Designing a minibinder for a Zn-ribbon protein

The target was a DUF2116 family Zn-ribbon domain-containing protein from Bacteroidota.

Target sequence: MSDKTKKKLCLACNSEISGRADKKYCSDYCRNAYHNELNKDFNTYIRRVNNVLRRNRRILARFNPKGKSKVRESTLLEEGYNFGFHTNVYNTKKGGKYYFCYDQGFIKLDDGWVALVVRQDYVR

Starting binder sequence: GYPGMNNVPFLEQLFEAAQKDEERFKEVYEIFRRFKESGLSDQEMLERLVEWAESREWARELLYQ

The predicted pose of the binder on its target:
Amino acid sequence: MSDKTKKKLCLACNSEISGRADKKYCSDYCRNAYHNELNKDFNTYIRRVNNVLRRNRRILARFNPKGKSKVRESTLLEEGYNFGFHTNVYNTKKGGKYYFCYDQGFIKLDDGWVALVVRQDYVR
Amino acid sequence: GYPGMNNVPFLEQLFEAAQKDEERFKEVYEIFRRFKESGLSDQEMLERLVEWAESREWARELLYQ
Repeated sequence: MSDKTKKKLCLACNSEISGRADKKYCSDYCRNAYHNELNKDFNTYIRRVNNVLRRNRRILARFNPKGKSKVRESTLLEEGYNFGFHTNVYNTKKGGKYYFCYDQGFIKLDDGWVALVVRQDYVR
Repeated sequence: GYPGMNNVPFLEQLFEAAQKDEERFKEVYEIFRRFKESGLSDQEMLERLVEWAESREWARELLYQ
């Protein structure tokens, strides 16, 4: 039985490794490659998400220059607003939800309307 | 209103937390790679990462700061 010692594979290249029970990579090269792959891919994804959020914010701000407005949900959709992305969700005592992209947000009303709001205390 | 935050820093904080701990890094790598290989849209990937984070105590804390 050749596997009395448990077979371990390098996380980066899947080559068999030996050594300490907590060893995860066959070399520093493979460790760096593994970390670099996730770092690159995840940062690219974060950048794409942030771009969507910034576009969403610009749309809300354009329709809400005074800080309190009411628009049709369909108007936001036609402008390219993406309802799948927000930075924050705030629950109200009455069960409503405010969705924000940074300082600009909305709460859905009846009959396809949304009320646009601004957070004065947003940081970032 | 009352805080019930899904924070955009969630993604940034998840990445930062993974940099500090090899086991966390492995967990994030495996789930992110799996979702990416599945061909998910950016929205679907965020939804799945949030669902995944709910099941991990250390990651769940990042959702509700």

All structures and binding outcomes here were predicted by computation, and none was measured.

Round 1 tried L11N/L46Y on the starting binder, the first baseline. Binder L11, in helix 1, lay against target F42, Y45, I46 and V49, while L46, in helix 3, met target Y45 and F85. The variant was predicted to bind less tightly than the baseline. The pose shifted, N11 hydrogen-bonded to target N50, and Y46 added contacts with target V49 and H86. These gains probably could not offset losing leucine from a hydrophobic patch, though neither swap was tested alone.

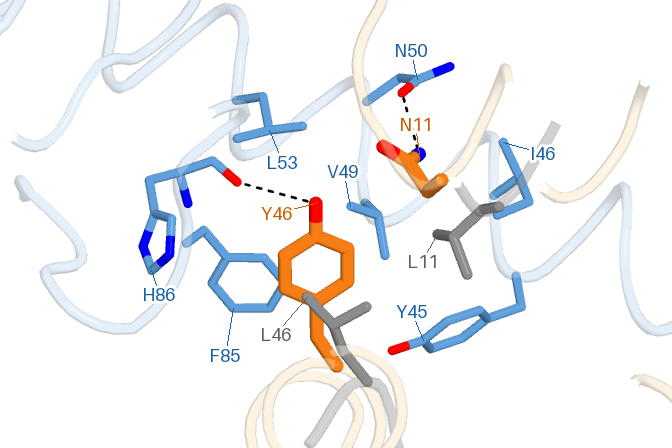
L11N/L46Y near target Y45, V49, N50 and F85, with old side chains gray, new ones orange and target residues blue. These views use one predicted model apiece and draw its polar contacts as dashes; the description keeps to bonds found in a majority of the models.

Round 2 tried N6T/M45G. Binder N6, in the opening loop, grazed target H86 through V89, and M45, in helix 3, rested on target Y45. By the model's reckoning, this was a far weaker binder than the baseline. T6 made no lasting contact, and G45 hardly reached the tyrosine. Glycine removes packing and tends to destabilize helices, making it a plausible culprit, but the loop swap may have contributed.

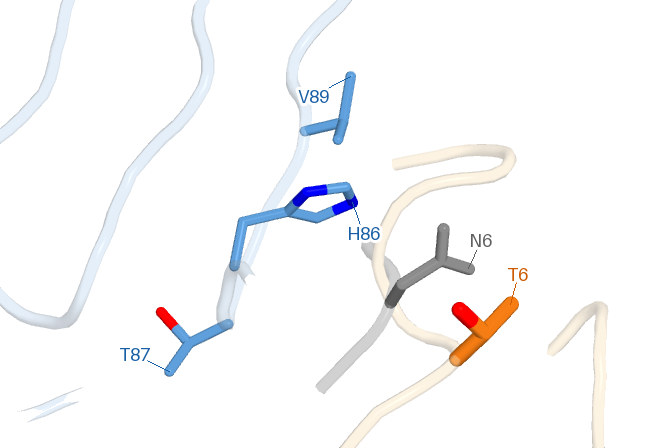
N6T beside target H86, T87 and V89.

Round 3 tried Y2L/Q19K. Binder Y2, in the loop, shared a backbone hydrogen bond with target N91, and Q19, in helix 1, hydrogen-bonded to target N39. The predicted grip was about the same as before. Neither new residue held a steady contact, and the backbone bond from binder G4 to target V89 also went, suggesting that these bonds contributed little.

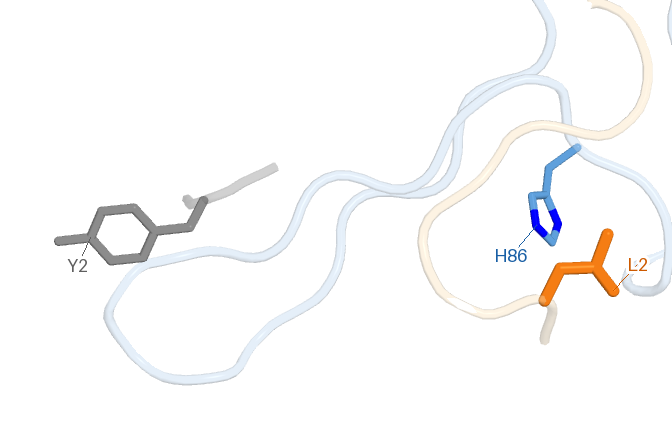
Y2L near target H86, with the old binder laid onto the new pose.

Round 4 tried E23D/K26W in helix 2. Binder E23 formed a salt bridge with target K24, and K26 leaned on target L11. The variant was expected to bind about as tightly as the baseline. In a shifted pose, D23 lost the bridge and W26 settled against target Y34 and L38. New aromatic packing may have balanced the lost contacts.

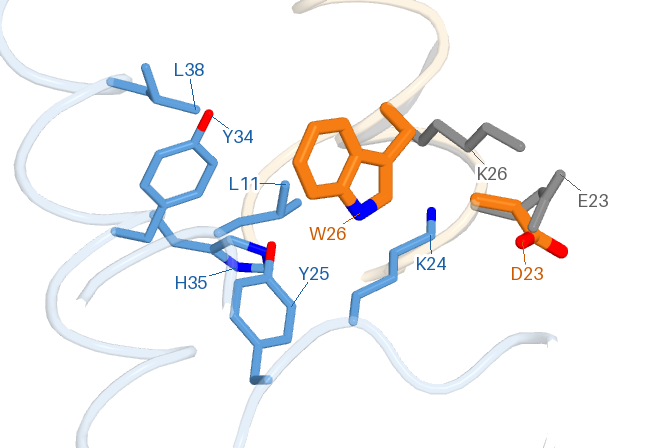
E23D/K26W among target L11, K24, Y34 and L38, with the old binder overlaid on the new pose.

Round 5 tried E12M/F25L. Binder E12, in helix 1, touched target I46, while F25, in helix 2, nestled against target Y34, H35 and L38. The model judged this a weaker binder than the baseline. The pose moved, and although M12 still met target I46, L25 only brushed target H35. The smaller leucine probably could not cover the surface that the ring had.

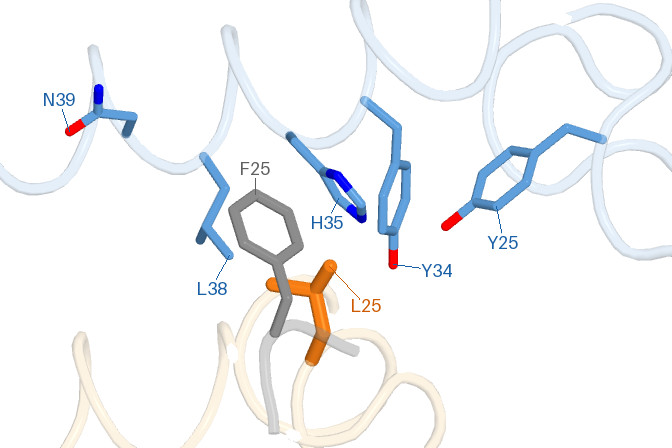
F25L beside target Y34, H35 and L38.

Round 6 tried V8I in helix 1, where the binder's valine sat against target L53. The computed grip was looser than before. The binder shifted, leaving I8 with only a glancing contact to target Y102. Since isoleucine is just one carbon larger, the site seemed sensitive to size and shape.

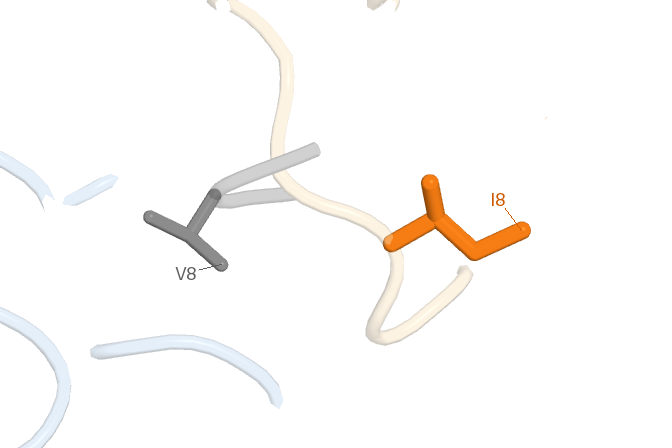
V8I with the old binder laid onto the new pose and no target residue close enough to draw.

Round 7 tried M5I in the loop, where the binder's methionine skimmed target N88 and V89. The variant was predicted to bind about as tightly as the baseline. I5 made similarly faint contact with target H86 through V89, so neither side chain seemed to bear much load.

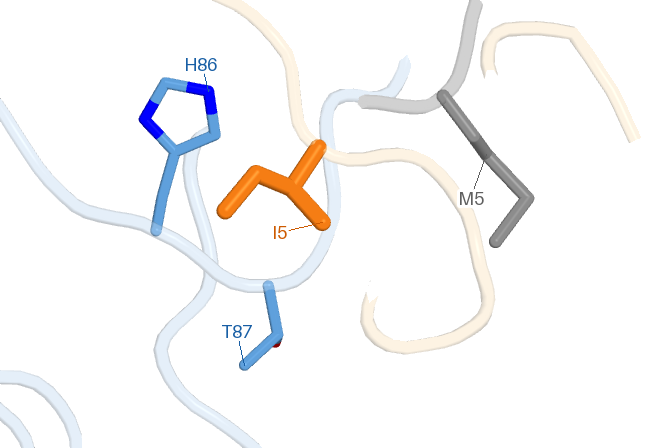
M5I near target H86 and T87, with the old binder overlaid on the new pose.

Round 8 tried N6D, at the binder loop residue that lightly touched target H86 through V89. By the model's estimate, this was a weaker binder than the baseline. D6 lost that touch, the pose shifted, and binder V8 left target L53. Threonine had also lost contact here, so the asparagine amide may have helped position the loop.

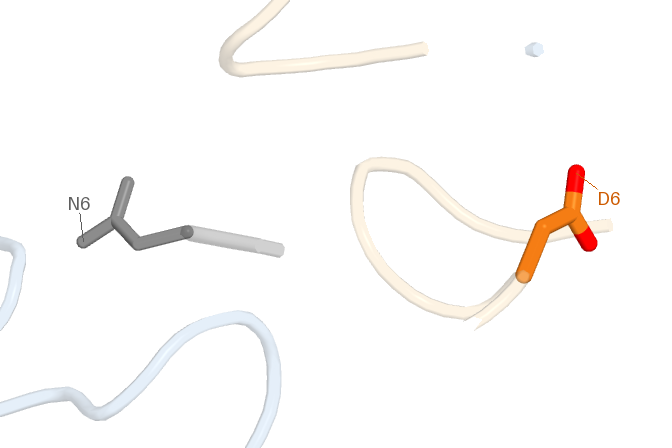
N6D with the old binder laid onto the new pose and no target residue within drawing range.

Round 9 tried P3I/L11S. Binder P3, in the loop, grazed target Y90, and L11 covered target F42, Y45, I46 and V49. The modelled grip was looser than before. In an altered pose, I3 had no steady partner and S11 scarcely reached the patch. As with asparagine, a polar residue at position 11 seemed a poor match for this greasy surface, although losing the proline could also have mattered.

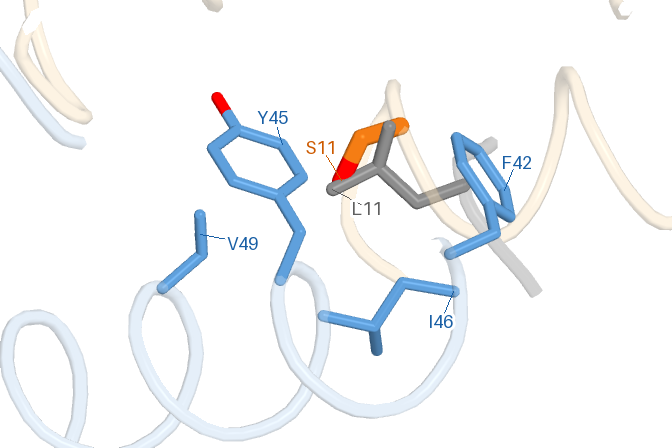
L11S facing target F42, Y45, I46 and V49.

Round 10 tried L11I/V28F. Binder L11 occupied that same patch, while V28, in helix 2, only just reached target L38 and F42. The variant was predicted to bind more tightly than the baseline and replaced it. I11 packed against target F42, and F28 against target L38 and F42. Elsewhere, binder N7 gained hydrogen bonds to target G84 and H86. The larger ring plausibly filled a gap while isoleucine kept position 11 hydrophobic, but their contributions were not separated.

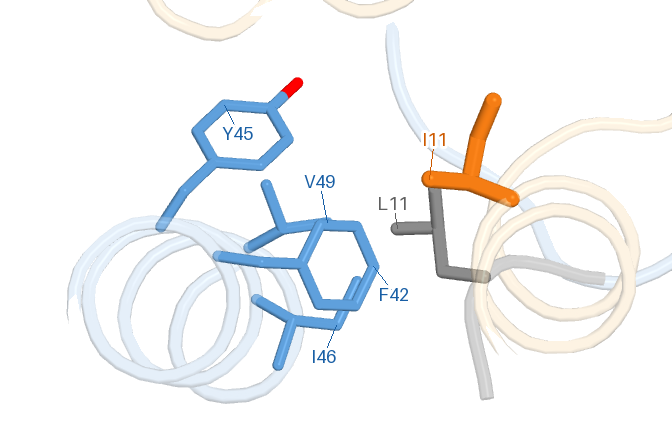
L11I facing target F42, Y45, I46 and V49.

Round 11 tried E22D in helix 2. Binder E22 lay against target K24 and Y25, hydrogen-bonded to Y25 and H35, and formed a salt bridge with R31. The model rated the variant about as good a binder as the baseline, which stayed in place. The shorter D22 kept the packing but lost the polar bonds, which may have been worth little in competition with water.

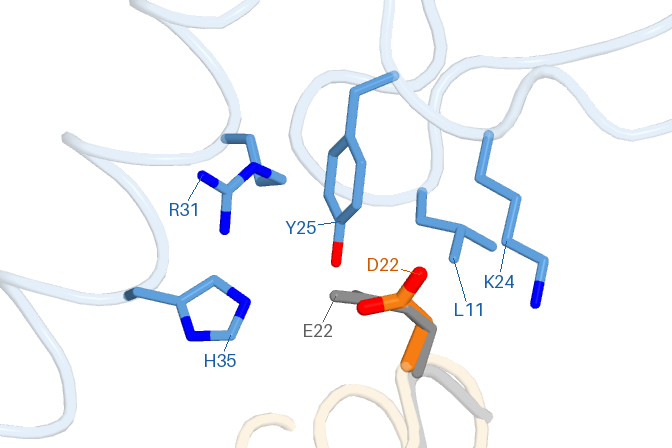
E22D among target K24, Y25, R31 and H35.

Round 12 tried F28N/D42E. Binder F28 pressed on target L38 and F42, while D42, in helix 3, met target Y45 and formed a salt bridge with target R48. The predicted grip was far looser than before. E42 preserved the aspartate's interactions, whereas N28 had no stable contact. This pointed to the missing ring as the likelier cause, without isolating it.

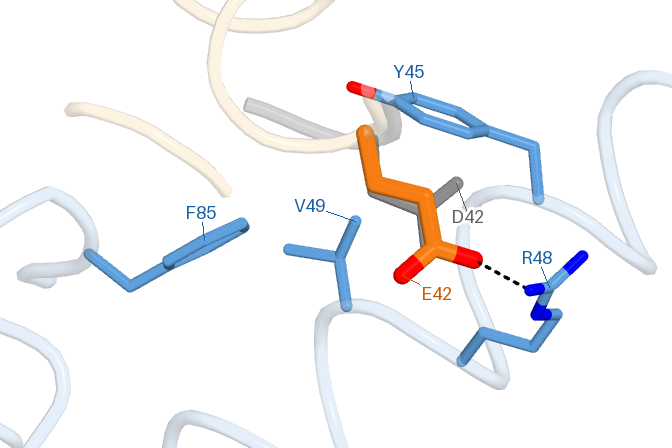
D42E beside target Y45, R48, V49 and F85.

Round 13 tried G4H/R33N. Binder G4, in the loop, brushed target V89, and R33, in helix 2, brushed target E37. The variant was computed to bind more tightly than the baseline, and both swaps were carried forward. H4 rested against target K97, while N33 only grazed target D41. The new loop contact may have helped, as may removing a positive charge near a target rich in lysine and arginine.

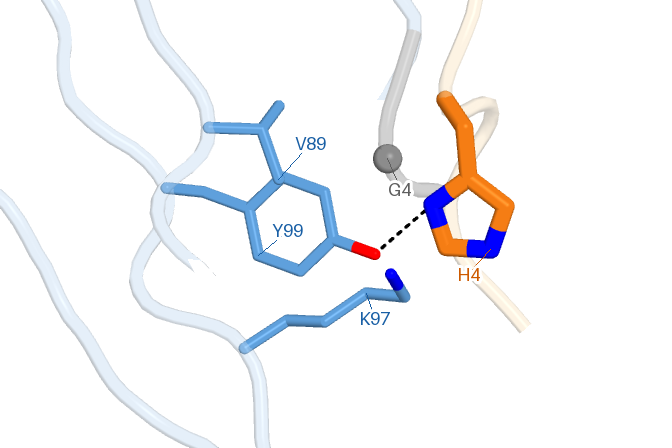
G4H near target V89, K97 and Y99.

Round 14 tried Y29M in helix 2. Binder Y29 spanned target Y34, E37 and L38 and hydrogen-bonded to E37. By the model's reckoning, this was a far weaker binder than the baseline. M29 retained only target L38, and contacts elsewhere fell away. The site apparently favored tyrosine's broad ring and hydroxyl, both of which methionine lacks.

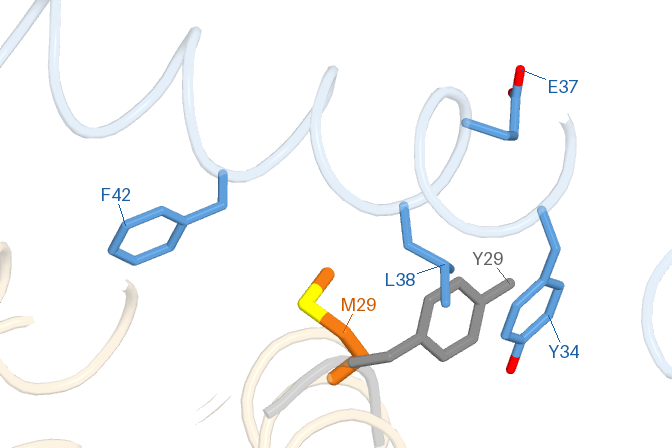
Y29M beside target Y34, E37, L38 and F42.

Round 15 tried H4D in the loop, where the binder's histidine lay against target K97. The modelled grip was tighter than before, and the swap joined the baseline. D4 kept the packing and added a salt bridge to that lysine, while binder Y2 and P3 gained contacts with target E73 and H86, respectively. Pairing opposite charges probably helped anchor the loop.

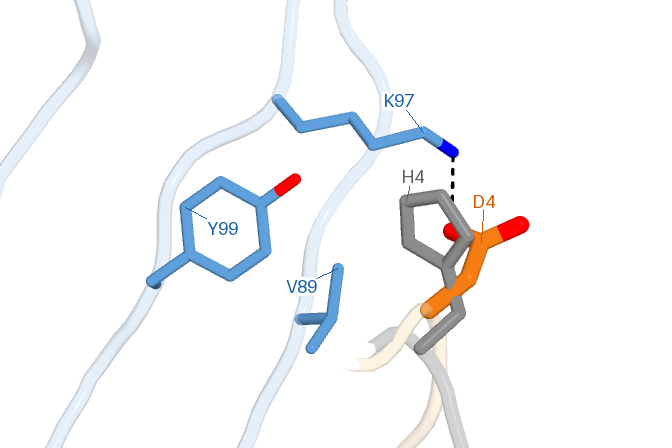
H4D near target V89, K97 and Y99.

Round 16 tried N7Y/Y29E. Binder N7, in helix 1, hydrogen-bonded to the target backbone at G84 and H86, and Y29 covered target Y34, E37 and L38. The variant was predicted to bind far less tightly than the baseline. Y7 found no steady partner, and its neighbors N6 and V8 lost bonds to the target backbone. E29 still met target Y34 and L38 but lost E37, whose like charge may have repelled it. Either swap could have driven the decline.

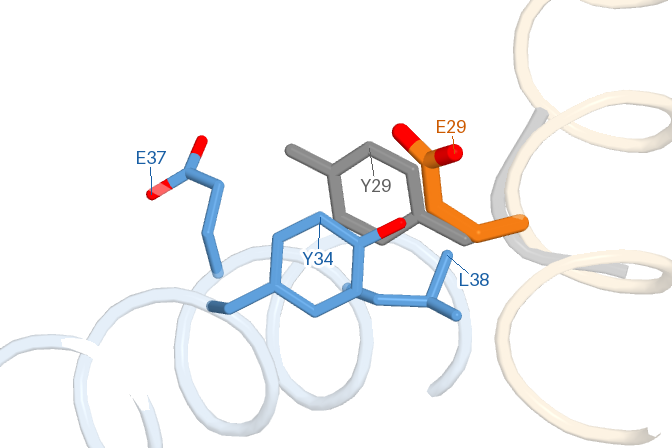
Y29E beside target Y34, E37 and L38.

The best design came from round 15. It carried G4D/L11I/V28F/R33N and was predicted to bind far more tightly than the starting binder.

Final binder sequence: GYPDMNNVPFIEQLFEAAQKDEERFKEFYEIFNRFKESGLSDQEMLERLVEWAESREWARELLYQ

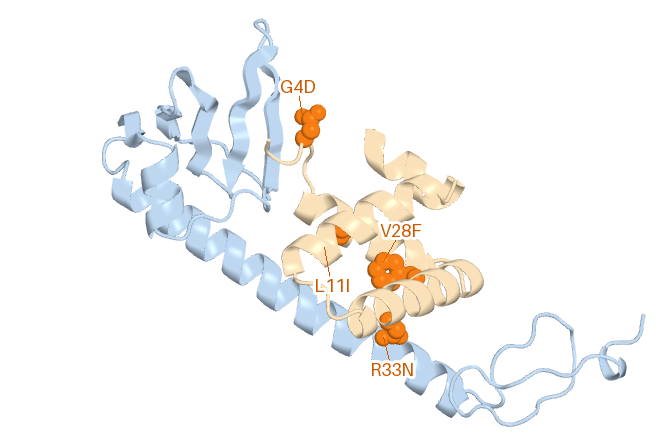
The final complex, with the target pale blue, the binder pale orange and side chains that differ from the start as orange spheres.

The predictions favored hydrophobic cover for the target's helical face from Y34 to V49. On the binder, that meant phenylalanine at 25 and 28, tyrosine at 29, leucine or isoleucine at 11, a compact valine at 8, and probably methionine at 45. Binder F15 and F32 also lined this face but were never varied. Along the target's strands and adjoining loop, the predictions favored aspartate at binder position 4, opposite target K97, and asparagines at 6 and 7 to bond with the target backbone.

Binder positions 5, 19, 22 and 23 tolerated the swaps tried. The changes to avoid, by these predictions, were removing the aromatic rings at 25, 28 or 29, putting polar residues at 11 or 28, enlarging V8, placing glycine at 45, and replacing N6 or N7. That evidence was most direct at positions 6, 8 and 29, where swaps were tested alone.